Q: The target is UPF0125 protein CMQ33_00125, from a Gammaproteobacteria bacterium, and the binder is a 77-residue minibinder.
Target sequence: MRFVVEWSSYMAEVEVACVMGGNTVIKKLSVATGTTLGKAIMLSGIEKDLPDQDISAAAKGVFGVVRDENWQLADGDRVEIYQPLKFDPREARRRRAAKQE
Starting design, the first current lead: SEEARARAVSLIRRLMERFREALSVPEVDPDTLKSIFDRMEEAREFMSEEDRREYERQKRELREEMREYYEELARRQ

Predicted complex (target, then binder):
């Protein structure tokens, strides 16, 4: 029993996700407990799926809450990469229209 | 397995903490809340009957917190 609990304390199952123009890229990975948000993004390899994105400049978070890259992950966390629109005027207009209401 | 049950209990407790943190955001994305809820429902399948009963009680409390959040949002609009 103790060894089972201690094993769970050492490893975290996490996801790294990014939404691209209505599509979601998700990488699932196992990391050591205490692995930072930034390290998990690097280990996920998600950058290879996002060649047009400057991930280092993107806002990032966990389940909708913005966090810095040094924030330590826990089991079950989903890291989210929030894409600024590089140049998508349709998405920007939709967001402004929604906020005006 | 017993490992899966222990992990599921810990995972759901942590996901409830994340849900409450998301409710601190002024205009949370509803899909964020849904994604957390769906993850908890998946983990529920690995729980014992006793832990599932406790989960259902805690889930009811969480839904009340979410209702209060949206009522407050409605008052601000």
């Amino acid at each position: 029993m103790r060894f089972v609990v201690e094993w769970s304390s050492y490893m975290a199952e996490v996801e790294v996700a990014c939404v691209m123009g209505g599509n979601t890229v998700i990488k699932k990975l196992s990391v050591a407990t205490g692995t930072t948000l930034g390290k998990a993004i690097m280990l996920s390899g998600i950058e290879k799926d996002l060649p047009d994105q400057d991930i280092s400049a993107a806002a990032k978070g966990v389940f909708g809450v913005v966090r810095d890259e040094n924030w330590q992950l826990a089991d079950g966390d989903r890291v989210e990469i929030y894409q600024p629109l590089k140049f998508d005027p349709r998405e920007a207009r939709r967001r402004r229209a929604a906020k005006q209401e | 397995s017993e490992e899966a049950r222990a992990r599921a209990v810990s995972l759901i407790r942590r996901l409830m903490e994340r849900f409450r943190e998301a409710l601190s955001v002024p205009e949370v994305d509803p899909d964020t809340l849904k994604s957390i809820f769906d993850r908890m429902e998946e983990a529920r399948e690995f729980m014992s009957e006793e832990d599932r009963r406790e989960y259902e009680r805690q889930k009811r409390e969480l839904r009340e917190e979410m209702r209060e959040y949206y009522e407050e949002l409605a008052r601000r609009q």
How should the effects described here be read?

A: As computed, not measured: the structures are models, and each verdict on binding comes from how a structure prediction model judged the interface.

Q: The first variant carries two mutations, Glu3Lys and Val25Tyr. In the current lead, Glu3 sits on the binder's helix 1 with no lasting contact to the target, while Val25, in the loop between the helices, packs against the target's Val65. Tighter or looser predicted binding after Glu3Lys and Val25Tyr?

A: Much looser, by prediction. The model no longer settles on a reliable placement for the binder, so there are no new contacts to describe. One possibility is that a large tyrosine, with its polar hydroxyl, suits the small greasy contact at the target's Val65 less well than valine. The two mutations came together, though, so the loss can't be pinned on either. The current lead stays.

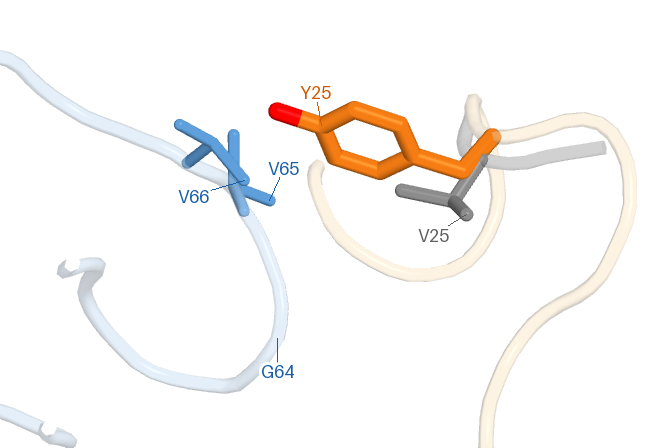
Val25Tyr in close-up, laid onto the current lead's pose, with the old side chain gray, the new one orange and the target's Gly64, Val65 and Val66 blue. The close-ups each come from a single predicted structure, whose polar contacts are dashed; the description keeps to bonds found in a majority of the models.

Q: Next is Arg39Glu, on the binder's helix 2. Arg39 packs on the target's Glu15, forms a salt bridge with it, and hydrogen-bonds to the backbone of the target's Gly76. What verdict would you give Arg39Glu for binding the target?

A: Unfavourable; predicted binding goes down plainly, and the model loses confidence in where the binder sits. The likely reason is charge: a glutamate here would face the target's Glu15, putting repulsion where there was attraction. The current lead is unchanged.

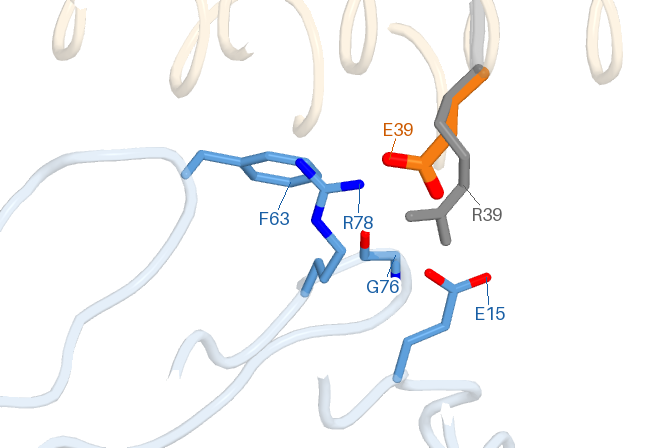
Arg39Glu laid onto the current lead's pose, with the target's Glu15, Phe63, Gly76 and Arg78.

Q: Another variant replaces arginines on both helices: Arg7His and Arg39Leu. Arg7, on helix 1, packs on the target's Glu13 and pairs with its Asp75. Arg39 has the contacts with Glu15 and Gly76 already described. What is the net effect on predicted binding when the current lead is altered this way?

A: A large net loss in predicted binding, again without a dependable pose. Leucine has no charge to offer Glu15, and histidine is a weaker partner for acidic residues than arginine because it is mostly neutral at ordinary pH. Both changes plausibly hurt, but their shares can't be separated. The current lead holds.

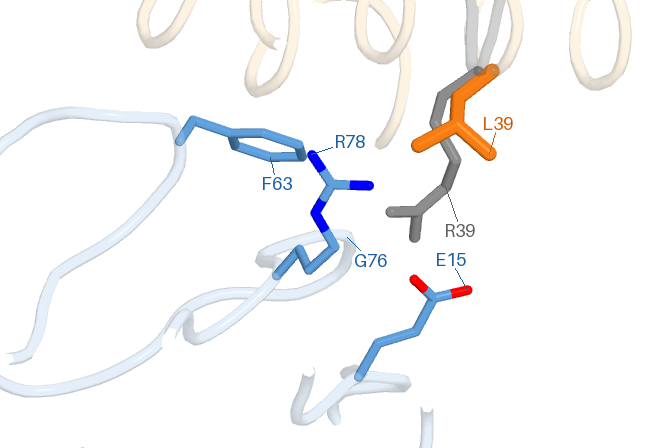
Arg39Leu laid onto the current lead's pose, with the target's Glu15, Phe63, Gly76 and Arg78.

Q: Now Arg18Ile together with Ile36Phe. Arg18, on helix 1, packs on the target's Phe63 and forms a salt bridge with its Asp77. Ile36, on helix 2, also packs on Phe63. Is this variant a stronger binder?

A: No, it is predicted to be a much weaker one, with no trustworthy placement on the target. Isoleucine could still touch Phe63, but it can't pair with the charge on Asp77, which may be part of the cost. Whether the bulkier phenylalanine at 36 also does harm is unclear from this pair. Neither mutation is carried forward.

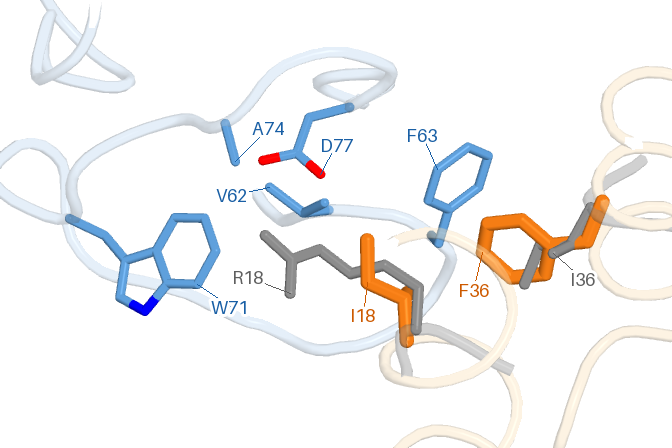
Arg18Ile and Ile36Phe laid onto the current lead's pose, with the target's Val62, Phe63, Trp71, Ala74 and Asp77.

Q: The next variant has Leu11Lys and Thr32Trp. Leu11, on helix 1, only grazes the target's Asp75 and Gly76. Thr32, on helix 2, packs on the target's Phe63. Sort the pair into one of three bins: stronger binder, weaker binder, or no change.

A: Weaker binder, by a wide predicted margin, and the modelled complex is no longer reliable. A lysine near Asp75 looks reasonable on charge alone, so the more natural suspect is tryptophan, which is far larger than threonine. That remains a guess, since the mutations weren't separated here. The current lead stays as it was.

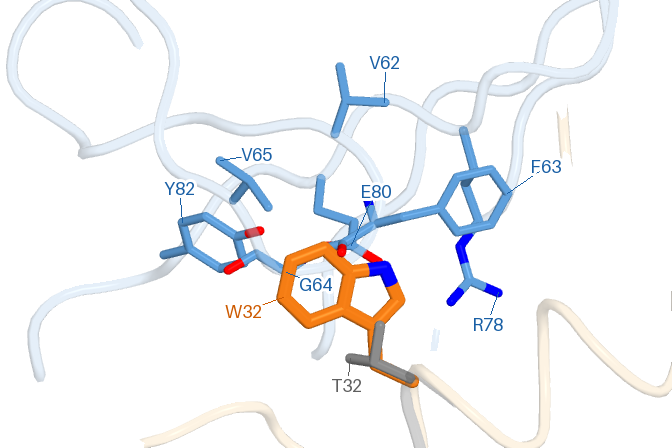
Thr32Trp laid onto the current lead's pose, with the target's Val62, Phe63, Gly64, Val65, Arg78, Glu80 and Tyr82.

Q: Leu15Phe is a single mutation on helix 1. Leu15 packs on the target's Phe63. Is the predicted binding of the binder to the target lower or higher after Leu15Phe?

A: Lower, by a lot, and the model can't place the binder with confidence. Phenylalanine is just as greasy as leucine, so lost hydrophobicity doesn't account for this; its larger, flat ring may simply not fit the space beside Phe63. The current lead keeps Leu15.

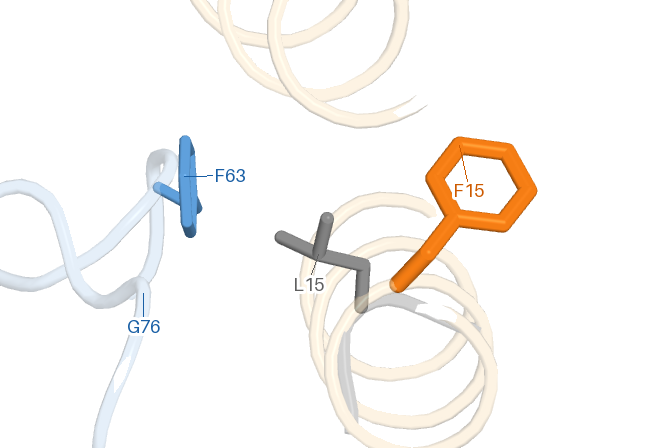
Leu15Phe laid onto the current lead's pose, with the target's Phe63 and Gly76.

Q: The same swap can be tried one turn earlier on helix 1, as Leu11Phe. Leu11 makes only light contact with the target's Asp75 and Gly76. Tighter or looser predicted binding after Leu11Phe?

A: Neither, really. The phenylalanine now packs properly against Asp75 and Gly76, yet predicted binding is about the same. The added contact is with an acidic residue and a glycine, which give an aromatic ring little greasy surface to bury, and that may be why it earns nothing. The current lead keeps Leu11.

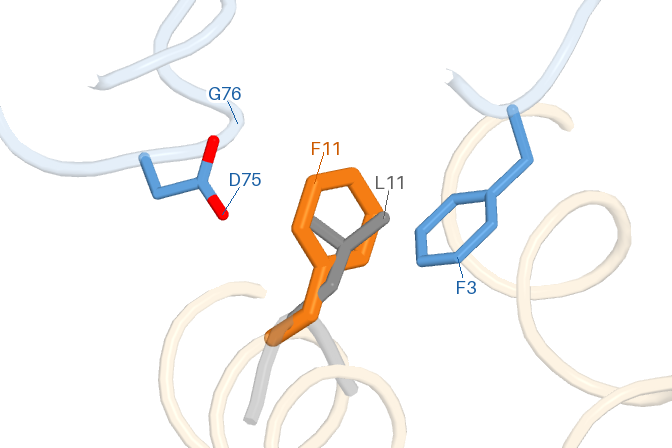
Leu11Phe in close-up, with the target's Phe3, Asp75 and Gly76.

Q: Next comes Arg14Asn, also on helix 1. Arg14 packs on the target's Ala74. What verdict would you give Arg14Asn for binding the target?

A: Favourable; predicted binding goes up by a large margin. The asparagine side chain hydrogen-bonds to the backbone of the target's Asp75 and also to Asp77, and Leu11 nearby now packs on Asp75. A short polar side chain that can hydrogen-bond seems to suit this spot better than a long charged one resting on a small alanine. Arg14Asn is carried forward, and the variant becomes the current lead.

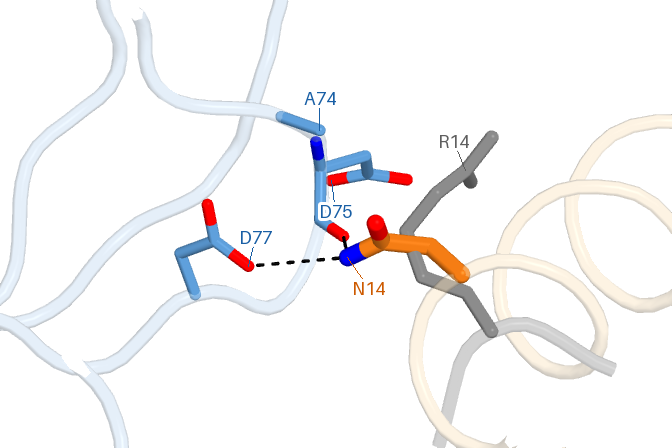
Arg14Asn in close-up, with the target's Ala74, Asp75 and Asp77.

Q: On that new lead, the mutation is Asp29Asn. Asp29 sits in the loop between the helices and has no lasting contact with the target. What is the net effect on predicted binding?

A: A net gain in predicted binding, a plain one. The new asparagine makes no lasting contact either, so the contacts don't explain it. The mutation removes a negative charge, but how that would help is not visible in the interface. Asp29Asn is kept, and the current lead now carries both Arg14Asn and Asp29Asn.

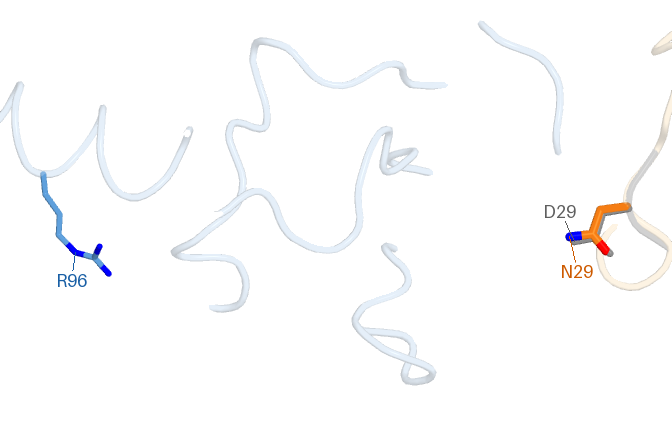
Asp29Asn in close-up, with the target's Arg96.

Q: Position 18 comes up again, this time alone, as Arg18Asp. In the current lead Arg18 still packs on the target's Phe63 and pairs with its Asp77. Is the Arg18Asp variant a stronger binder?

A: No, it's predicted to be a far weaker binder, and its pose can't be trusted. Aspartate would set a negative charge against the target's Asp77, so repulsion likely replaces the salt bridge. The current lead keeps Arg18.

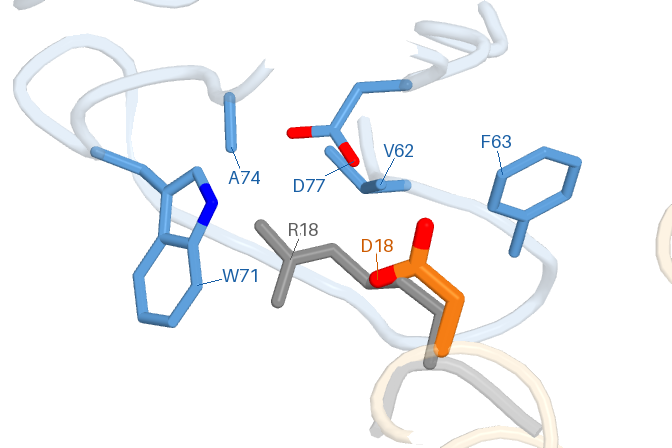
Arg18Asp laid onto the current lead's pose, with the target's Val62, Phe63, Trp71, Ala74 and Asp77.

Q: Back on helix 2, Thr32Gln changes the threonine that packs on the target's Phe63. Stronger binder, weaker binder, or no change?

A: Weaker binder, and by a large predicted margin, with no dependable placement. Glutamine is longer than threonine and ends in a polar amide, a poor match for the greasy ring of Phe63. The current lead is unchanged.

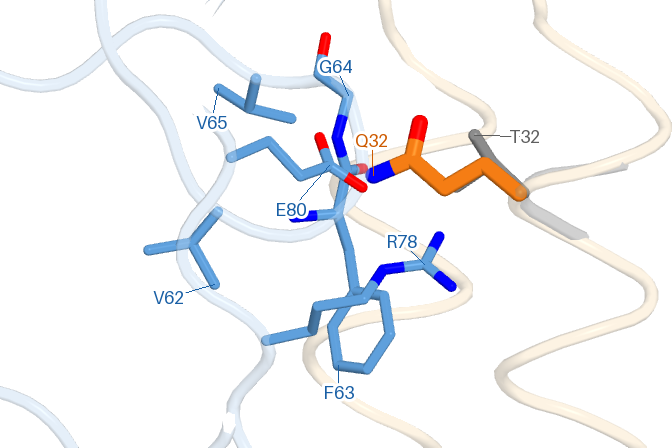
Thr32Gln laid onto the current lead's pose, with the target's Val62, Phe63, Gly64, Val65, Arg78 and Glu80.

Q: Leu15Asn returns to the helix 1 leucine that packs on Phe63. Is predicted binding lower or higher after Leu15Asn?

A: Lower, and sharply so; the modelled interface loses its reliability. Asparagine is polar, so it probably gives up the greasy contact that leucine makes with the target's Phe63. Leu15 stays in the current lead.

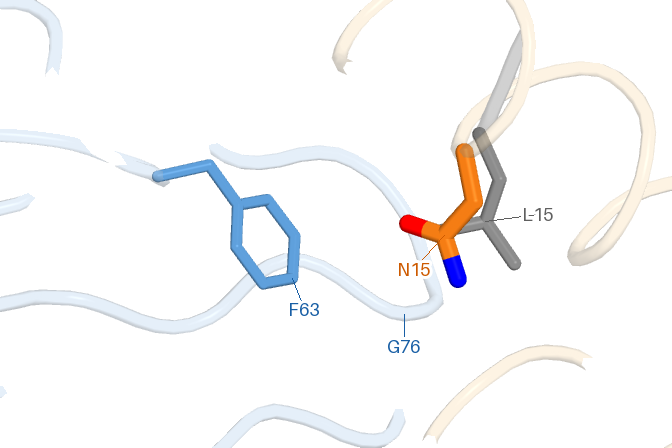
Leu15Asn in close-up, with the target's Phe63 and Gly76.

Q: A paired variant has Arg18Val and Glu21Asp, both on helix 1. Arg18 packs on the target's Phe63 and pairs with Asp77; Glu21 forms a salt bridge with the target's Arg67. Tighter or looser predicted binding?

A: Looser, by a large margin, and no reliable pose emerges. Valine can't pair with Asp77. Aspartate keeps the negative charge but is shorter than glutamate, so it may not reach Arg67 as well. The variant doesn't show how much each change costs. Neither is kept.

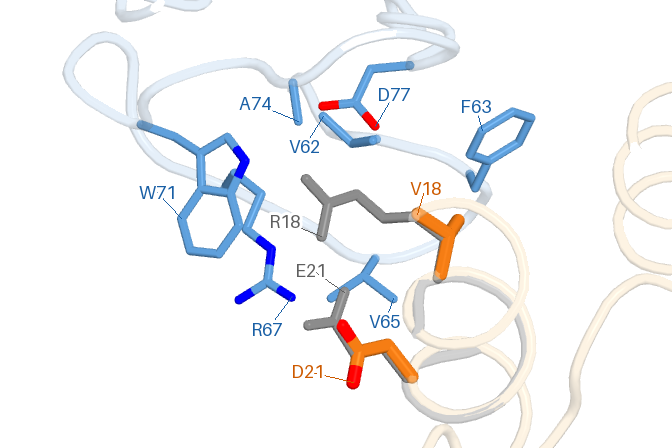
Arg18Val and Glu21Asp laid onto the current lead's pose, with the target's Val62, Phe63, Val65, Arg67, Trp71, Ala74 and Asp77.

Q: Glu21Lys tests position 21 by itself, where glutamate pairs with the target's Arg67. What verdict would you give it for binding the target?

A: Unfavourable; predicted binding drops a long way, and the binder's placement becomes uncertain. Lysine would bring a positive charge toward the positive Arg67, so attraction probably turns into repulsion. The current lead keeps Glu21.

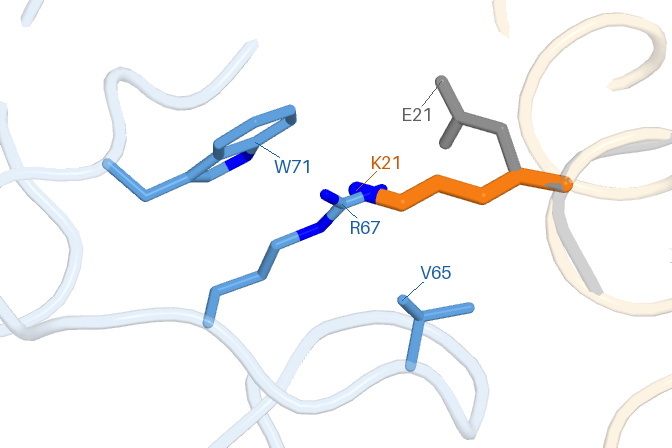
Glu21Lys laid onto the current lead's pose, with the target's Val65, Arg67 and Trp71.

Q: Thr32Glu places a charged residue at the helix 2 position that packs on the target's Phe63. What is the net effect on predicted binding?

A: A large net loss in predicted binding. The binder is modelled in a different pose, in which Glu32 has no lasting contact with the target. A charged side chain is a poor companion for Phe63, which may be why the original arrangement isn't kept. The current lead stays.

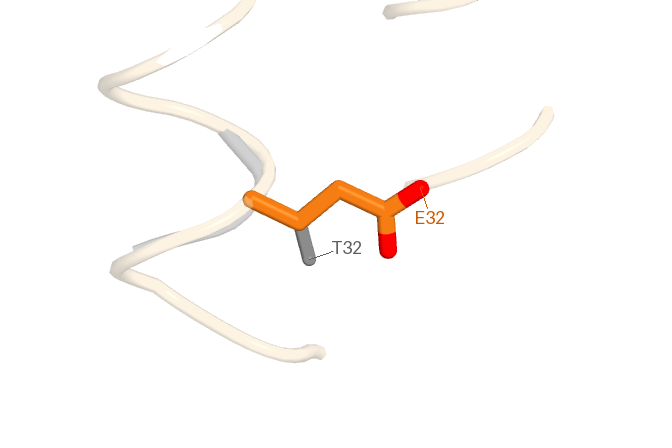
Thr32Glu in close-up, with the old binder laid onto the new pose and no target residue close enough to be drawn.

Q: The next variant pairs Ser35Arg with Arg39Lys, both on helix 2. Ser35 hydrogen-bonds to the target's Arg78. Arg39 has its salt bridge with Glu15 and its hydrogen bond to the backbone of Gly76, but its positive charge also lies close to Arg78. Is this variant a stronger binder?

A: Yes, it's predicted to be stronger, by a plain margin. Lys39 keeps the salt bridge with the target's Glu15 and now packs on Phe63, while the hydrogen bond to Gly76 is gone. Arg35 packs on Arg78 despite the like charges. The gain may come from Lys39 holding its charge pairing while adding contact with Phe63, but the two mutations aren't separated. Both are carried forward into the new current lead.

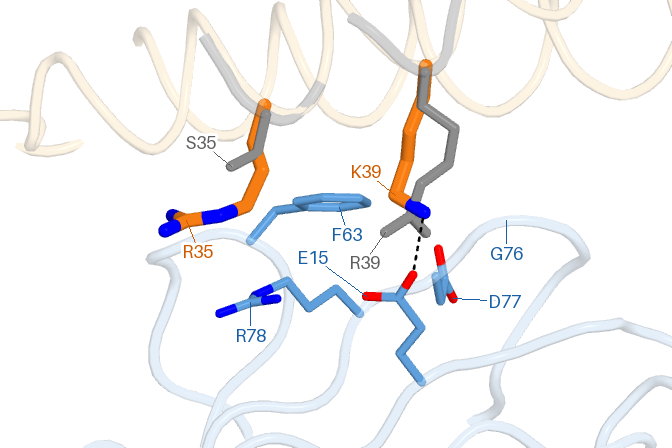
Ser35Arg and Arg39Lys in close-up, with the target's Glu15, Phe63, Gly76, Asp77 and Arg78.

Q: Which design is best overall, and what does it carry?

A: This last variant, with Arg14Asn, Asp29Asn, Ser35Arg and Arg39Lys. It is predicted to bind far better than the starting design, and its modelled interface is confident.
Final design: SEEARARAVSLIRNLMERFREALSVPEVNPDTLKRIFDKMEEAREFMSEEDRREYERQKRELREEMREYYEELARRQ

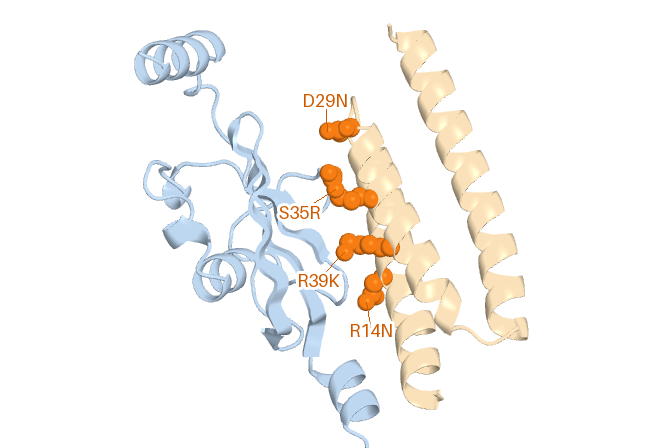
The whole final complex, with the target pale blue, the binder pale orange and the side chains that differ from the start shown as orange spheres.

Q: What, then, does this target want from a binder?

A: The predictions favor a greasy centre ringed by matched charges. The centre is the target's Phe63, touched in the final design by Leu15, Arg18, Thr32, Ile36 and Lys39. Position 15 wants leucine: both a larger aromatic and a polar residue fail there. Position 32 wants something small like threonine; glutamine and glutamate each fail alone, and tryptophan fails in a pair. Ile36 is worth keeping, though its one replacement was tested only alongside another change.

Around that centre, charge should be complementary. Arg18 answers the target's Asp77, and aspartate there is heavily penalised. Glu21 answers Arg67, and lysine there is too. Position 39 needs a positive charge for Glu15: lysine is accepted in a winning pair, while glutamate alone fails. Arg7 pairs with Asp75 and is best left alone, on thinner evidence.

Position 14 favors a short polar residue such as asparagine over arginine, although its hydrogen bonds are not among the lasting contacts of the final model. Position 11 gains nothing from a larger ring. Arginine at 35 is tolerated beside Arg78, but its own value is unproven, and the benefit of Asn29 remains unexplained. Above all, avoid reversing a charge that already has a partner, and avoid bulk or polarity against Phe63 where a snug, greasy contact already exists.